The starting design is a 117-residue nanobody (VHH) that sits with all three CDRs against a mostly helical surface of 7,8-dihydroneopterin aldolase from Cyanophyceae. Each substitution's effect is inferred from how a model rates the predicted interface, so structures and outcomes alike are computed, not measured. Numbering is sequential along each chain and follows no antibody scheme.

Target: MTNNMLTLKREEKGQKKDKNYVDFAVFEIENLRLRTVIGFNDWERENKQDVIVNIKAKFKVGKAAQTDRVEDTVNYKTIVKQVINLVEKSDCNLLETLAQMILDIVMENPLIVWAKVKVDKPFALRFADSVSIKLKATR

Starting nanobody: QVQLQESGGGLVQPGGSLRLSCAASGSTKFILRMGWYRQAPGKQREPVAISSLFSSPTYAEPVKGRFTISRDNAQNKVYLQMNSLKPEDTAVYYCWLRRLGHLDESWGQGTQVTVSS

Modelled complex:
């Protein structure tokens, strides 16, 4: 089974120091499929729907690449657990609200420079594969 | 929306202690941050101690080691234990919160803390 939750990318900018070639990285949590109450129509208040969450975030690598210690980096497993728990307990009317909640979780880690969140409601509209909201926050 | 009710303020001598309490009611599902600001006469309102749902509490530098914030998530209450109080701590203390997924802030009415001989 293909794991689609996380892809780490390293970003390189201009000049680099000899001791640390990488200042920043981007992590991605791809196509996190969850079920929740979302929407303002009566039937939506009573029934769970599929949502697909995509998270992309730039963070400061610092010394983590050298120390190989989980406490020195962004713990994306903790973020995923927090997002899953939140989304499954939520009952938002609006995709914007749900996306903002997820964005707030990611931005709580001070190493995060920016984060982008996309939340999809697949097949929520006739003739469309999905309707989605994208939000971005920058520190 | 969200209503905040503070209690525990008063007059205390230097070196004394007070415990502030704040209860949140109304639309209180998923409170991200909850805590205390203060405003002395003629000064700007400033953060004192903030409890966060997903990270360690933060404290203003002048109160570190003397003030402790604690939070009861089940009852939507936050407490500020203020020890070793100084005259400089005299201010109106405001309960404050921000809900997860909302950009607006909620404020209490404030409670007076006076530290004097």
């Amino acid at each position: 089974m293909t794991n689609n939750m996380l892809t780490l990318k390293r970003e390189e900018k201009g000049q680099k120091k000899d001791k640390n070639y990488v200042d920043f990285a981007v992590f991605e949590i791809e196509n996190l499929r969850l079920r929740t109450v979302i929407g303002f129509n009566d039937w939506e208040r009573e029934n769970k729907q599929d949502v697909i969450v995509n998270i992309k975030a730039k963070f400061k690598v610092g010394k983590a690449a050298q120390t190989d210690r989980v406490e020195d980096t962004v713990n994306y497993k903790t973020i995923v657990k927090q997002v899953i728990n939140l989304v499954e307990k939520s009952d938002c009317n609006l995709l914007e609200t749900l996306a903002q909640m997820i964005l707030d979780i990611v931005m709580e880690n001070p190493l995060i420079v920016w984060a982008k969140v996309k939340v999809d409601k697949p097949f929520a509209l006739r003739f469309a594969d999905s309707v989605s909201i994208k939000l971005k926050a920058t520190r | 929306q969200v209503q905040l009710q503070e209690s525990g303020g008063g007059l205390v001598q230097p070196g004394g202690s007070l415990r502030l309490s704040c209860a949140a009611s109304g639309s209180t599902k998923f409170i991200l941050r909850m805590g205390w600001y203060r405003q002395a006469p003629g000064k700007q309102r400033e953060p004192v101690a903030i409890s966060s749902l997903f990270s360690s509490p933060t404290y203003a530098e002048p109160v570190k080691g003397r003030f402790t914030i604690s939070r009861d998530n089940a009852q939507n209450k936050v407490y500020l234990q203020m020890n070793s109080l100084k005259p400089e701590d005299t201010a109106v203390y405001y309960c404050w919160l921000r809900r997860l997924g909302h950009l607006d802030e909620s404020w209490g009415q404030g409670t007076q803390v006076t530290v004097s001989s």

In CDR1, Lys29 forms a salt bridge with target Asp91, Phe30 lies against target Leu86, Lys89 and Ser90, and Leu32 rests on target Asp104 and Glu108. That glutamate also takes a salt bridge from the binder's Arg33 and hydrogen bonds from Ser52 and Ser55 of CDR2, while the neighbouring Phe54 covers target Gln82, Ile105 and Glu108. In CDR3, Arg98 and the Gly101 backbone engage target Asp104, and Leu100 sits against target Leu86, Met101 and Asp104.

Each variant is built on and compared with the best design so far, called the template.

The first variant, F54L+S55F, is predicted to be damaging. It trades a CDR2 ring for a smaller aliphatic side chain and replaces a hydroxyl bonded to target Glu108 with a phenyl group. The model cannot place this nanobody reliably, so there are no new contacts to explain the result. The starting design remains the template.

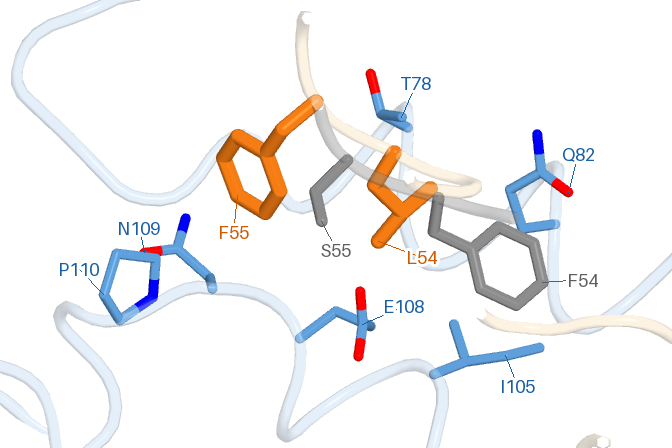
F54L+S55F near target Gln82, Ile105, Glu108, Asn109 and Pro110, with old side chains in gray, new ones in orange and target residues in blue. Throughout, dashed lines are the polar contacts of just the one model drawn; the text follows the consensus of the predictions, so the two can differ.

With S52G+L100E+L103R, predicted affinity falls sharply. Glycine at 52 has no hydroxyl to offer target Glu108, and glutamate at 100 brings a negative charge to the spot beside target Leu86, Met101 and the acidic Asp104. Binder Leu103 only grazes target Gln100. The new carboxylate is a plausible culprit, but the substitutions are not separated and no dependable pose emerges.

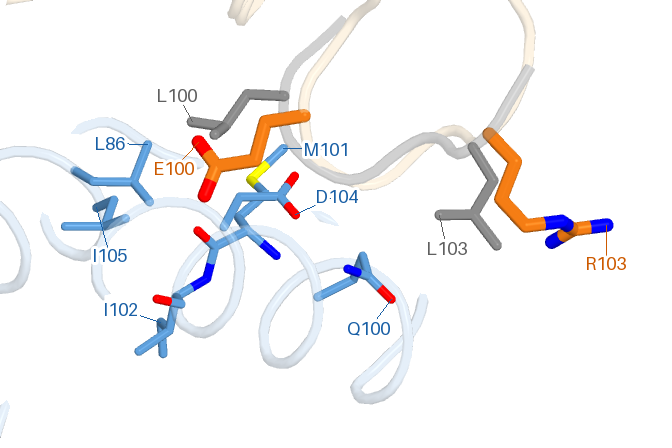
L100E+L103R laid onto the template's pose, near target Leu86, Gln100, Met101 and Asp104.

T28V+F54L+S55F is predicted to be advantageous and becomes the template. Leu54 keeps the phenylalanine's partners and also reaches target Thr78 and Ile79. Phe55 gives up the serine's hydrogen bond to lie against the target loop at Asn109 and Pro110, and proline is generally a good partner for an aromatic ring. Binder Leu53 now meets target Gln82 and binder Leu100 reaches target Ile105, although Ser52 loses its bond to target Glu108.

Only T28V distinguishes this from the first variant, so it matters in this combination. Yet neither threonine nor valine at this CDR1 position makes steady contact with the target. An effect on loop shape is possible, but the contacts do not explain it.

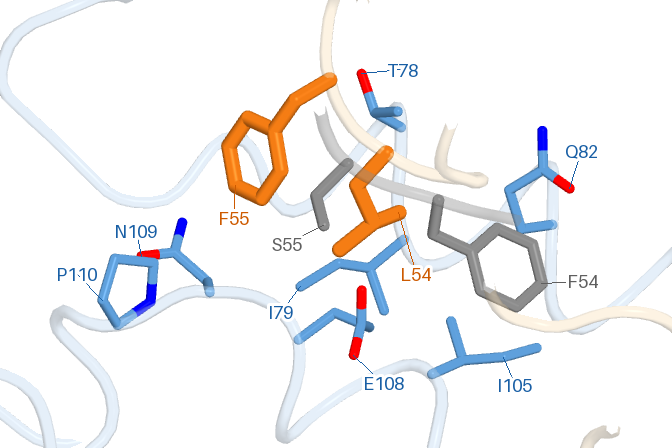
F54L+S55F with target Thr78, Ile79, Gln82, Ile105, Glu108, Asn109 and Pro110.

L32F+L54F+F55S is expected to hurt badly. It restores the original CDR2 pair, removing the leucine that reaches target Ile79 and the ring on target Pro110, and enlarges the CDR1 residue resting on target Glu108. The resulting pose is uncertain, and either the reversal or the added bulk could be responsible.

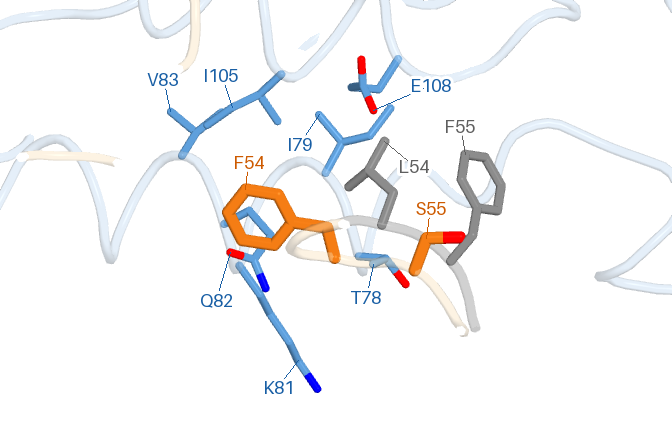
L54F+F55S laid onto the template's pose, near target Thr78, Ile79, Gln82, Ile105 and Glu108.

Predicted affinity rises with S56G+W96R, and both substitutions are carried forward. Neither position 56 in CDR2 nor position 96 in CDR3 contacts the target steadily, before or after. Elsewhere, binder Ser52 settles against target Glu108 and regains its hydrogen bond, while binder Lys29 loses one to the backbone of target Lys89. Glycine may let CDR2 adopt a better shape, but its contribution cannot be separated from the arginine's. In this new template, Leu54 touches target Ile79, Ile105, Glu108 and Asn109, and Phe55 covers target Glu108, Asn109 and Pro110.

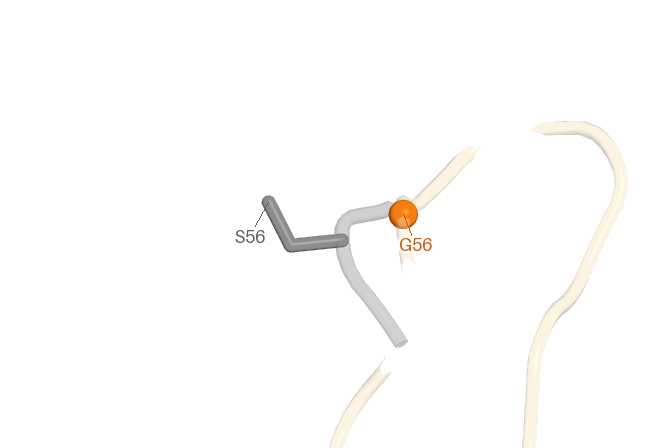
S56G, with no target residue close enough to be drawn.

R33L+L54T+R99F is expected to be a much weaker binder. Leucine cannot replace Arg33's salt bridge to target Glu108, and threonine at 54 offers the target's two isoleucines a shorter, more polar side chain. Binder Arg99 only skims target Asp104, so the first two changes look more suspect, though there is no trustworthy pose to check.

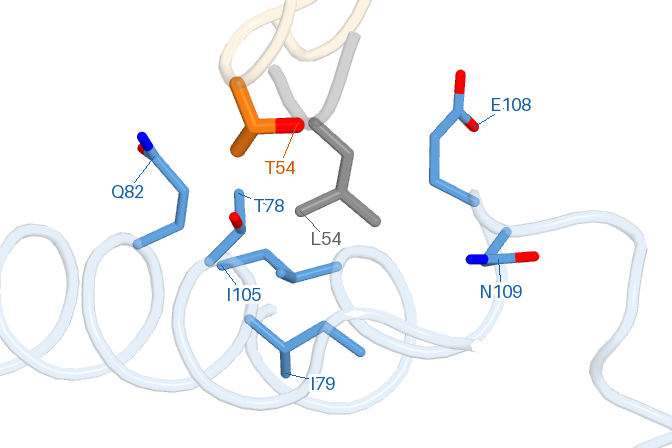
L54T laid onto the template's pose, near target Ile79, Gln82, Ile105 and Glu108.

F30W+L54Y+R99H is predicted to diminish binding greatly. Trp30 keeps the same partners as the phenylalanine, and His99 stays as peripheral as the arginine. Tyr54, however, touches target Gln82 and Ile105 without the leucine's contacts to Ile79, Glu108 and Asn109. Binder Leu32, Ser52 and Leu53 also lose some packing, which suggests that a large ring at 54 seats the interface less well.

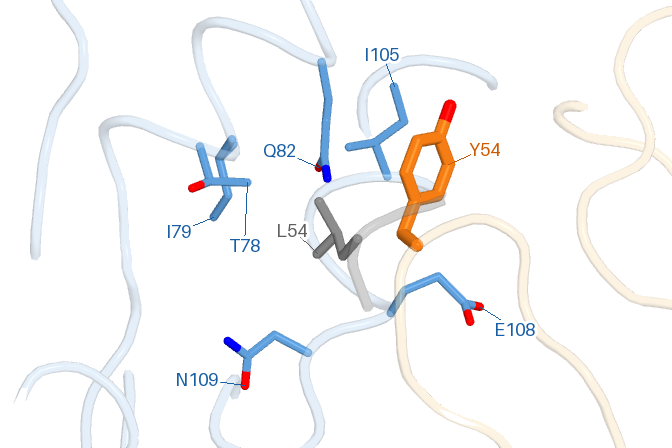
L54Y among target Ile79, Gln82, Ile105, Glu108 and Asn109.

The pair R33G+L53V is predicted to be very damaging. Glycine removes the salt bridge to target Glu108, and valine shortens the CDR2 side chain lying on target Gln82 and Ile105. No reliable placement is found. As with R33L, the lost charge is a reasonable explanation, but it is not tested alone.

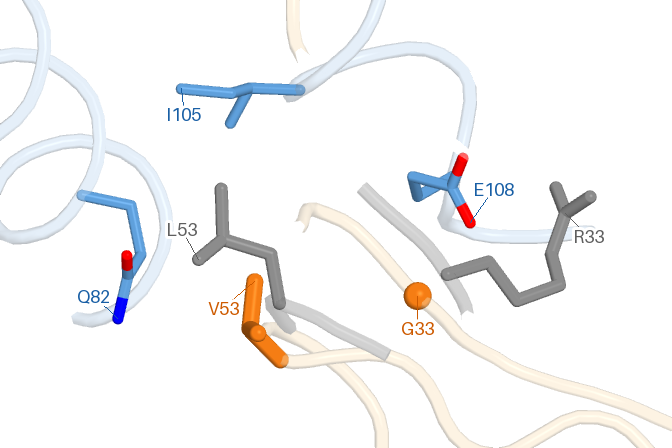
R33G+L53V beside target Gln82, Ile105 and Glu108.

For F30Y+S52R+L100R, predicted affinity falls steeply. Arginines might seem attractive near target Asp104 and Glu108, but those acids already pair with binder Arg98 and Arg33. The new ones replace a small hydrogen-bonding serine and a leucine on the target's hydrophobic Leu86, Met101 and Ile105, while position 30 gains a hydroxyl. Crowding and buried charge are possible causes, although the pose is too uncertain to tell.

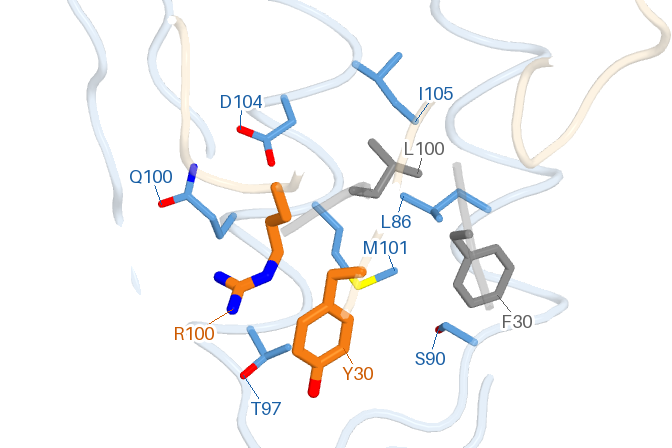
F30Y+L100R with target Leu86, Ser90, Met101, Asp104 and Ile105.

F30Y+S52Y is expected to hurt. Tyr30 gains hydrogen bonds to the backbone and side chain of target Asp91 but no longer rests on Lys89. Tyr52 merely brushes target Glu108, where the serine makes a hydrogen bond, and binder Leu100 loses target Ile105. The new polar contacts apparently do not make up for what is lost.

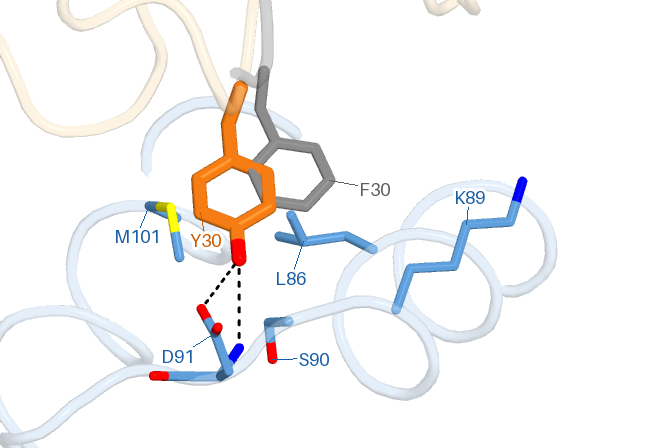
F30Y beside target Leu86, Lys89, Ser90, Asp91 and Met101.

A far weaker binder is expected from L54H+F55Q. Both hydrophobic CDR2 side chains become polar, and the model finds no convincing pose. Target Ile79, Ile105 and Pro110 offer no side-chain hydrogen bonds, so histidine and glutamine would probably gain little there in return for shedding water.

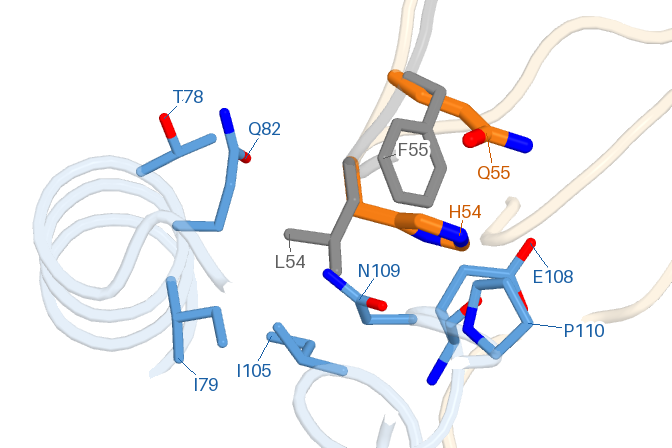
L54H+F55Q laid onto the template's pose, near target Ile79, Ile105, Glu108, Asn109 and Pro110.

L54F+F55L+L100N is predicted to be severely damaging. The CDR2 pair stays hydrophobic with its shapes exchanged, while a polar amide replaces the leucine on target Leu86, Met101 and Ile105. Without a dependable pose, a poor fit in CDR2 and lost hydrophobic contact in CDR3 both remain possible.

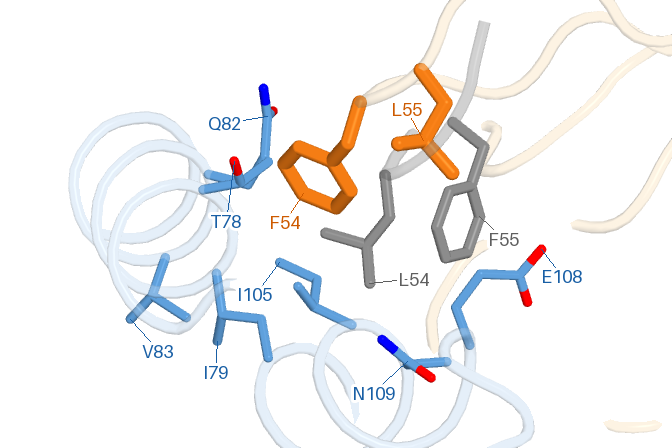
L54F+F55L laid onto the template's pose, near target Ile79, Gln82, Ile105, Glu108 and Asn109.

F30Y+L53F+R96W is predicted to diminish binding markedly. Tyr30 exchanges packing against target Lys89 for a hydrogen bond to its backbone, Phe53 keeps the leucine's partners, and the restored Trp96 makes no steady target contact. Binder Ser52 and Leu100 lose their packing against target Glu108 and Ile105, respectively. These modest changes do not fully explain so large a drop.

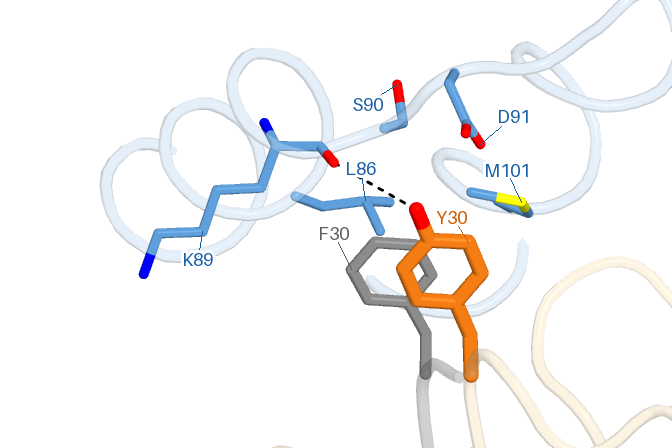
F30Y with target Leu86, Lys89, Ser90, Asp91 and Met101.

With L54F+F55S+H102F, predicted affinity falls a long way. Phe54 returns to target Gln82, Ile105 and Glu108 without reaching Ile79, and Ser55 has no lasting contact, leaving target Pro110 uncovered. Phe102 in CDR3 only grazes target Thr97 and Asp104, and binder Phe30, Ser52 and Leu53 each lose some contact. The CDR2 reversal looks the likelier cause.

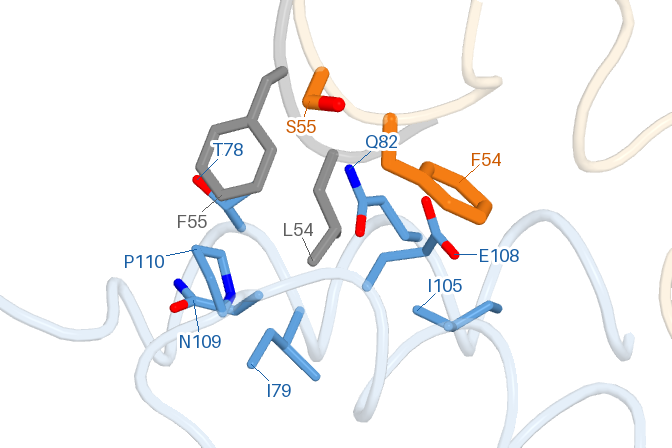
L54F+F55S among target Ile79, Gln82, Ile105, Glu108, Asn109 and Pro110.

R33K+F55I is expected to hurt considerably. Lys33 preserves the salt bridge to target Glu108, but Ile55 hardly reaches that residue and loses target Asn109 and Pro110. Binder Ser52 also sits less snugly on the glutamate. This suggests that position 55 needs the ring's reach and flat face as well as its hydrophobicity, though the lysine may share the blame.

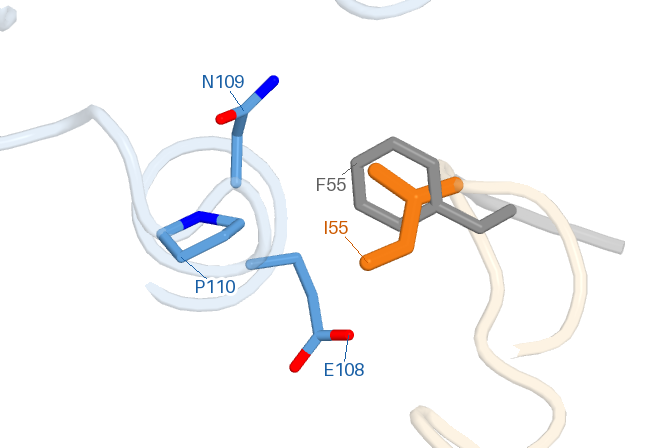
F55I beside target Glu108, Asn109 and Pro110.

L32F+L54F+F55S, now tried on the template carrying Gly56 and Arg96, is predicted to be highly damaging. The nanobody shifts: Phe32 adds target Ile105, Phe54 loses target Ile79 and bonds through its backbone to Asn85, and Ser55 ends up brushing that asparagine, off the target loop. Binder Arg98 gains a salt bridge to target Glu108, and binder Phe30 and Leu100 pick up target Thr97 and Gln100, respectively. These gains seem a poor trade, because Phe30 also leaves target Leu86 and Lys89, and Lys29 loses its salt bridge to target Asp91.

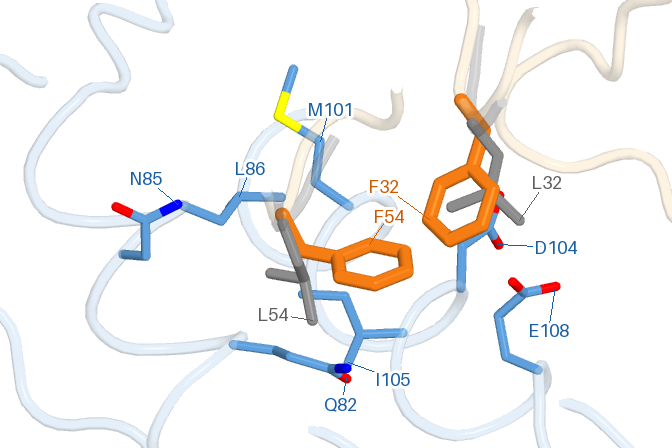
L32F+L54F with the old binder laid onto the new pose, near target Gln82, Asn85, Asp104, Ile105 and Glu108.

L54F+F55S+H102R is expected to bind much more weakly. Arginine replaces a histidine that scarcely meets target Asp104, while CDR2 again gives up the side chains that reach target Ile79 and Pro110. There is no reliable pose, but every variant containing L54F+F55S fares badly whatever accompanies it, which points to that pair.

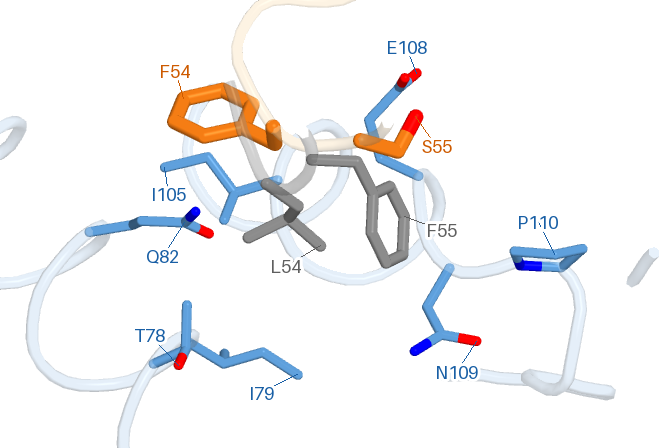
L54F+F55S with target Thr78, Ile79, Gln82, Ile105, Glu108, Asn109 and Pro110.

The best design overall carries T28V+F54L+S55F+S56G+W96R. It is expected to be a much stronger binder than the starting nanobody, with moderate confidence in its predicted interface.

Final nanobody: QVQLQESGGGLVQPGGSLRLSCAASGSVKFILRMGWYRQAPGKQREPVAISSLLFGPTYAEPVKGRFTISRDNAQNKVYLQMNSLKPEDTAVYYCRLRRLGHLDESWGQGTQVTVSS

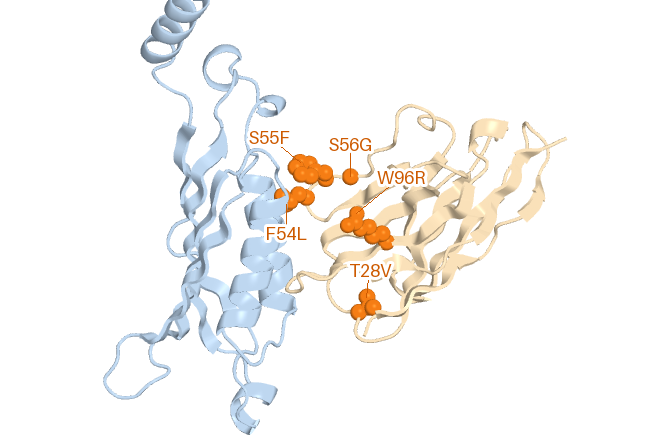
The whole final complex, with the target in pale blue, the binder in pale orange and side chains that differ from the start as orange spheres.

Against this target, the predictions favor hydrophobic side chains of the appropriate shape, flanked by partners for the acidic residues. Binder Phe30 and Leu100 cover target Leu86 and Met101, binder Leu53 and Leu54 together cover target Ile79, Gln82 and Ile105, and binder Phe55 lies on the target loop at Pro110. Positive charges at binder positions 29, 33 and 98 pair with target Asp91, Glu108 and Asp104, respectively, supported by hydrogen bonds from the binder's small Ser52 and Gly101 backbone. The predictions also favor keeping binder Val28 and the Gly56/Arg96 pair, despite their lack of steady target contact.

They disfavor variants with polar or charged residues at binder positions 54, 55 or 100, aromatic rings at 54, bulk at 52, or loss of Phe55 or Arg33. Because the substitutions come in groups, these preferences are inferences, best supported for leucine at 54 together with phenylalanine at 55 when Val28 is present.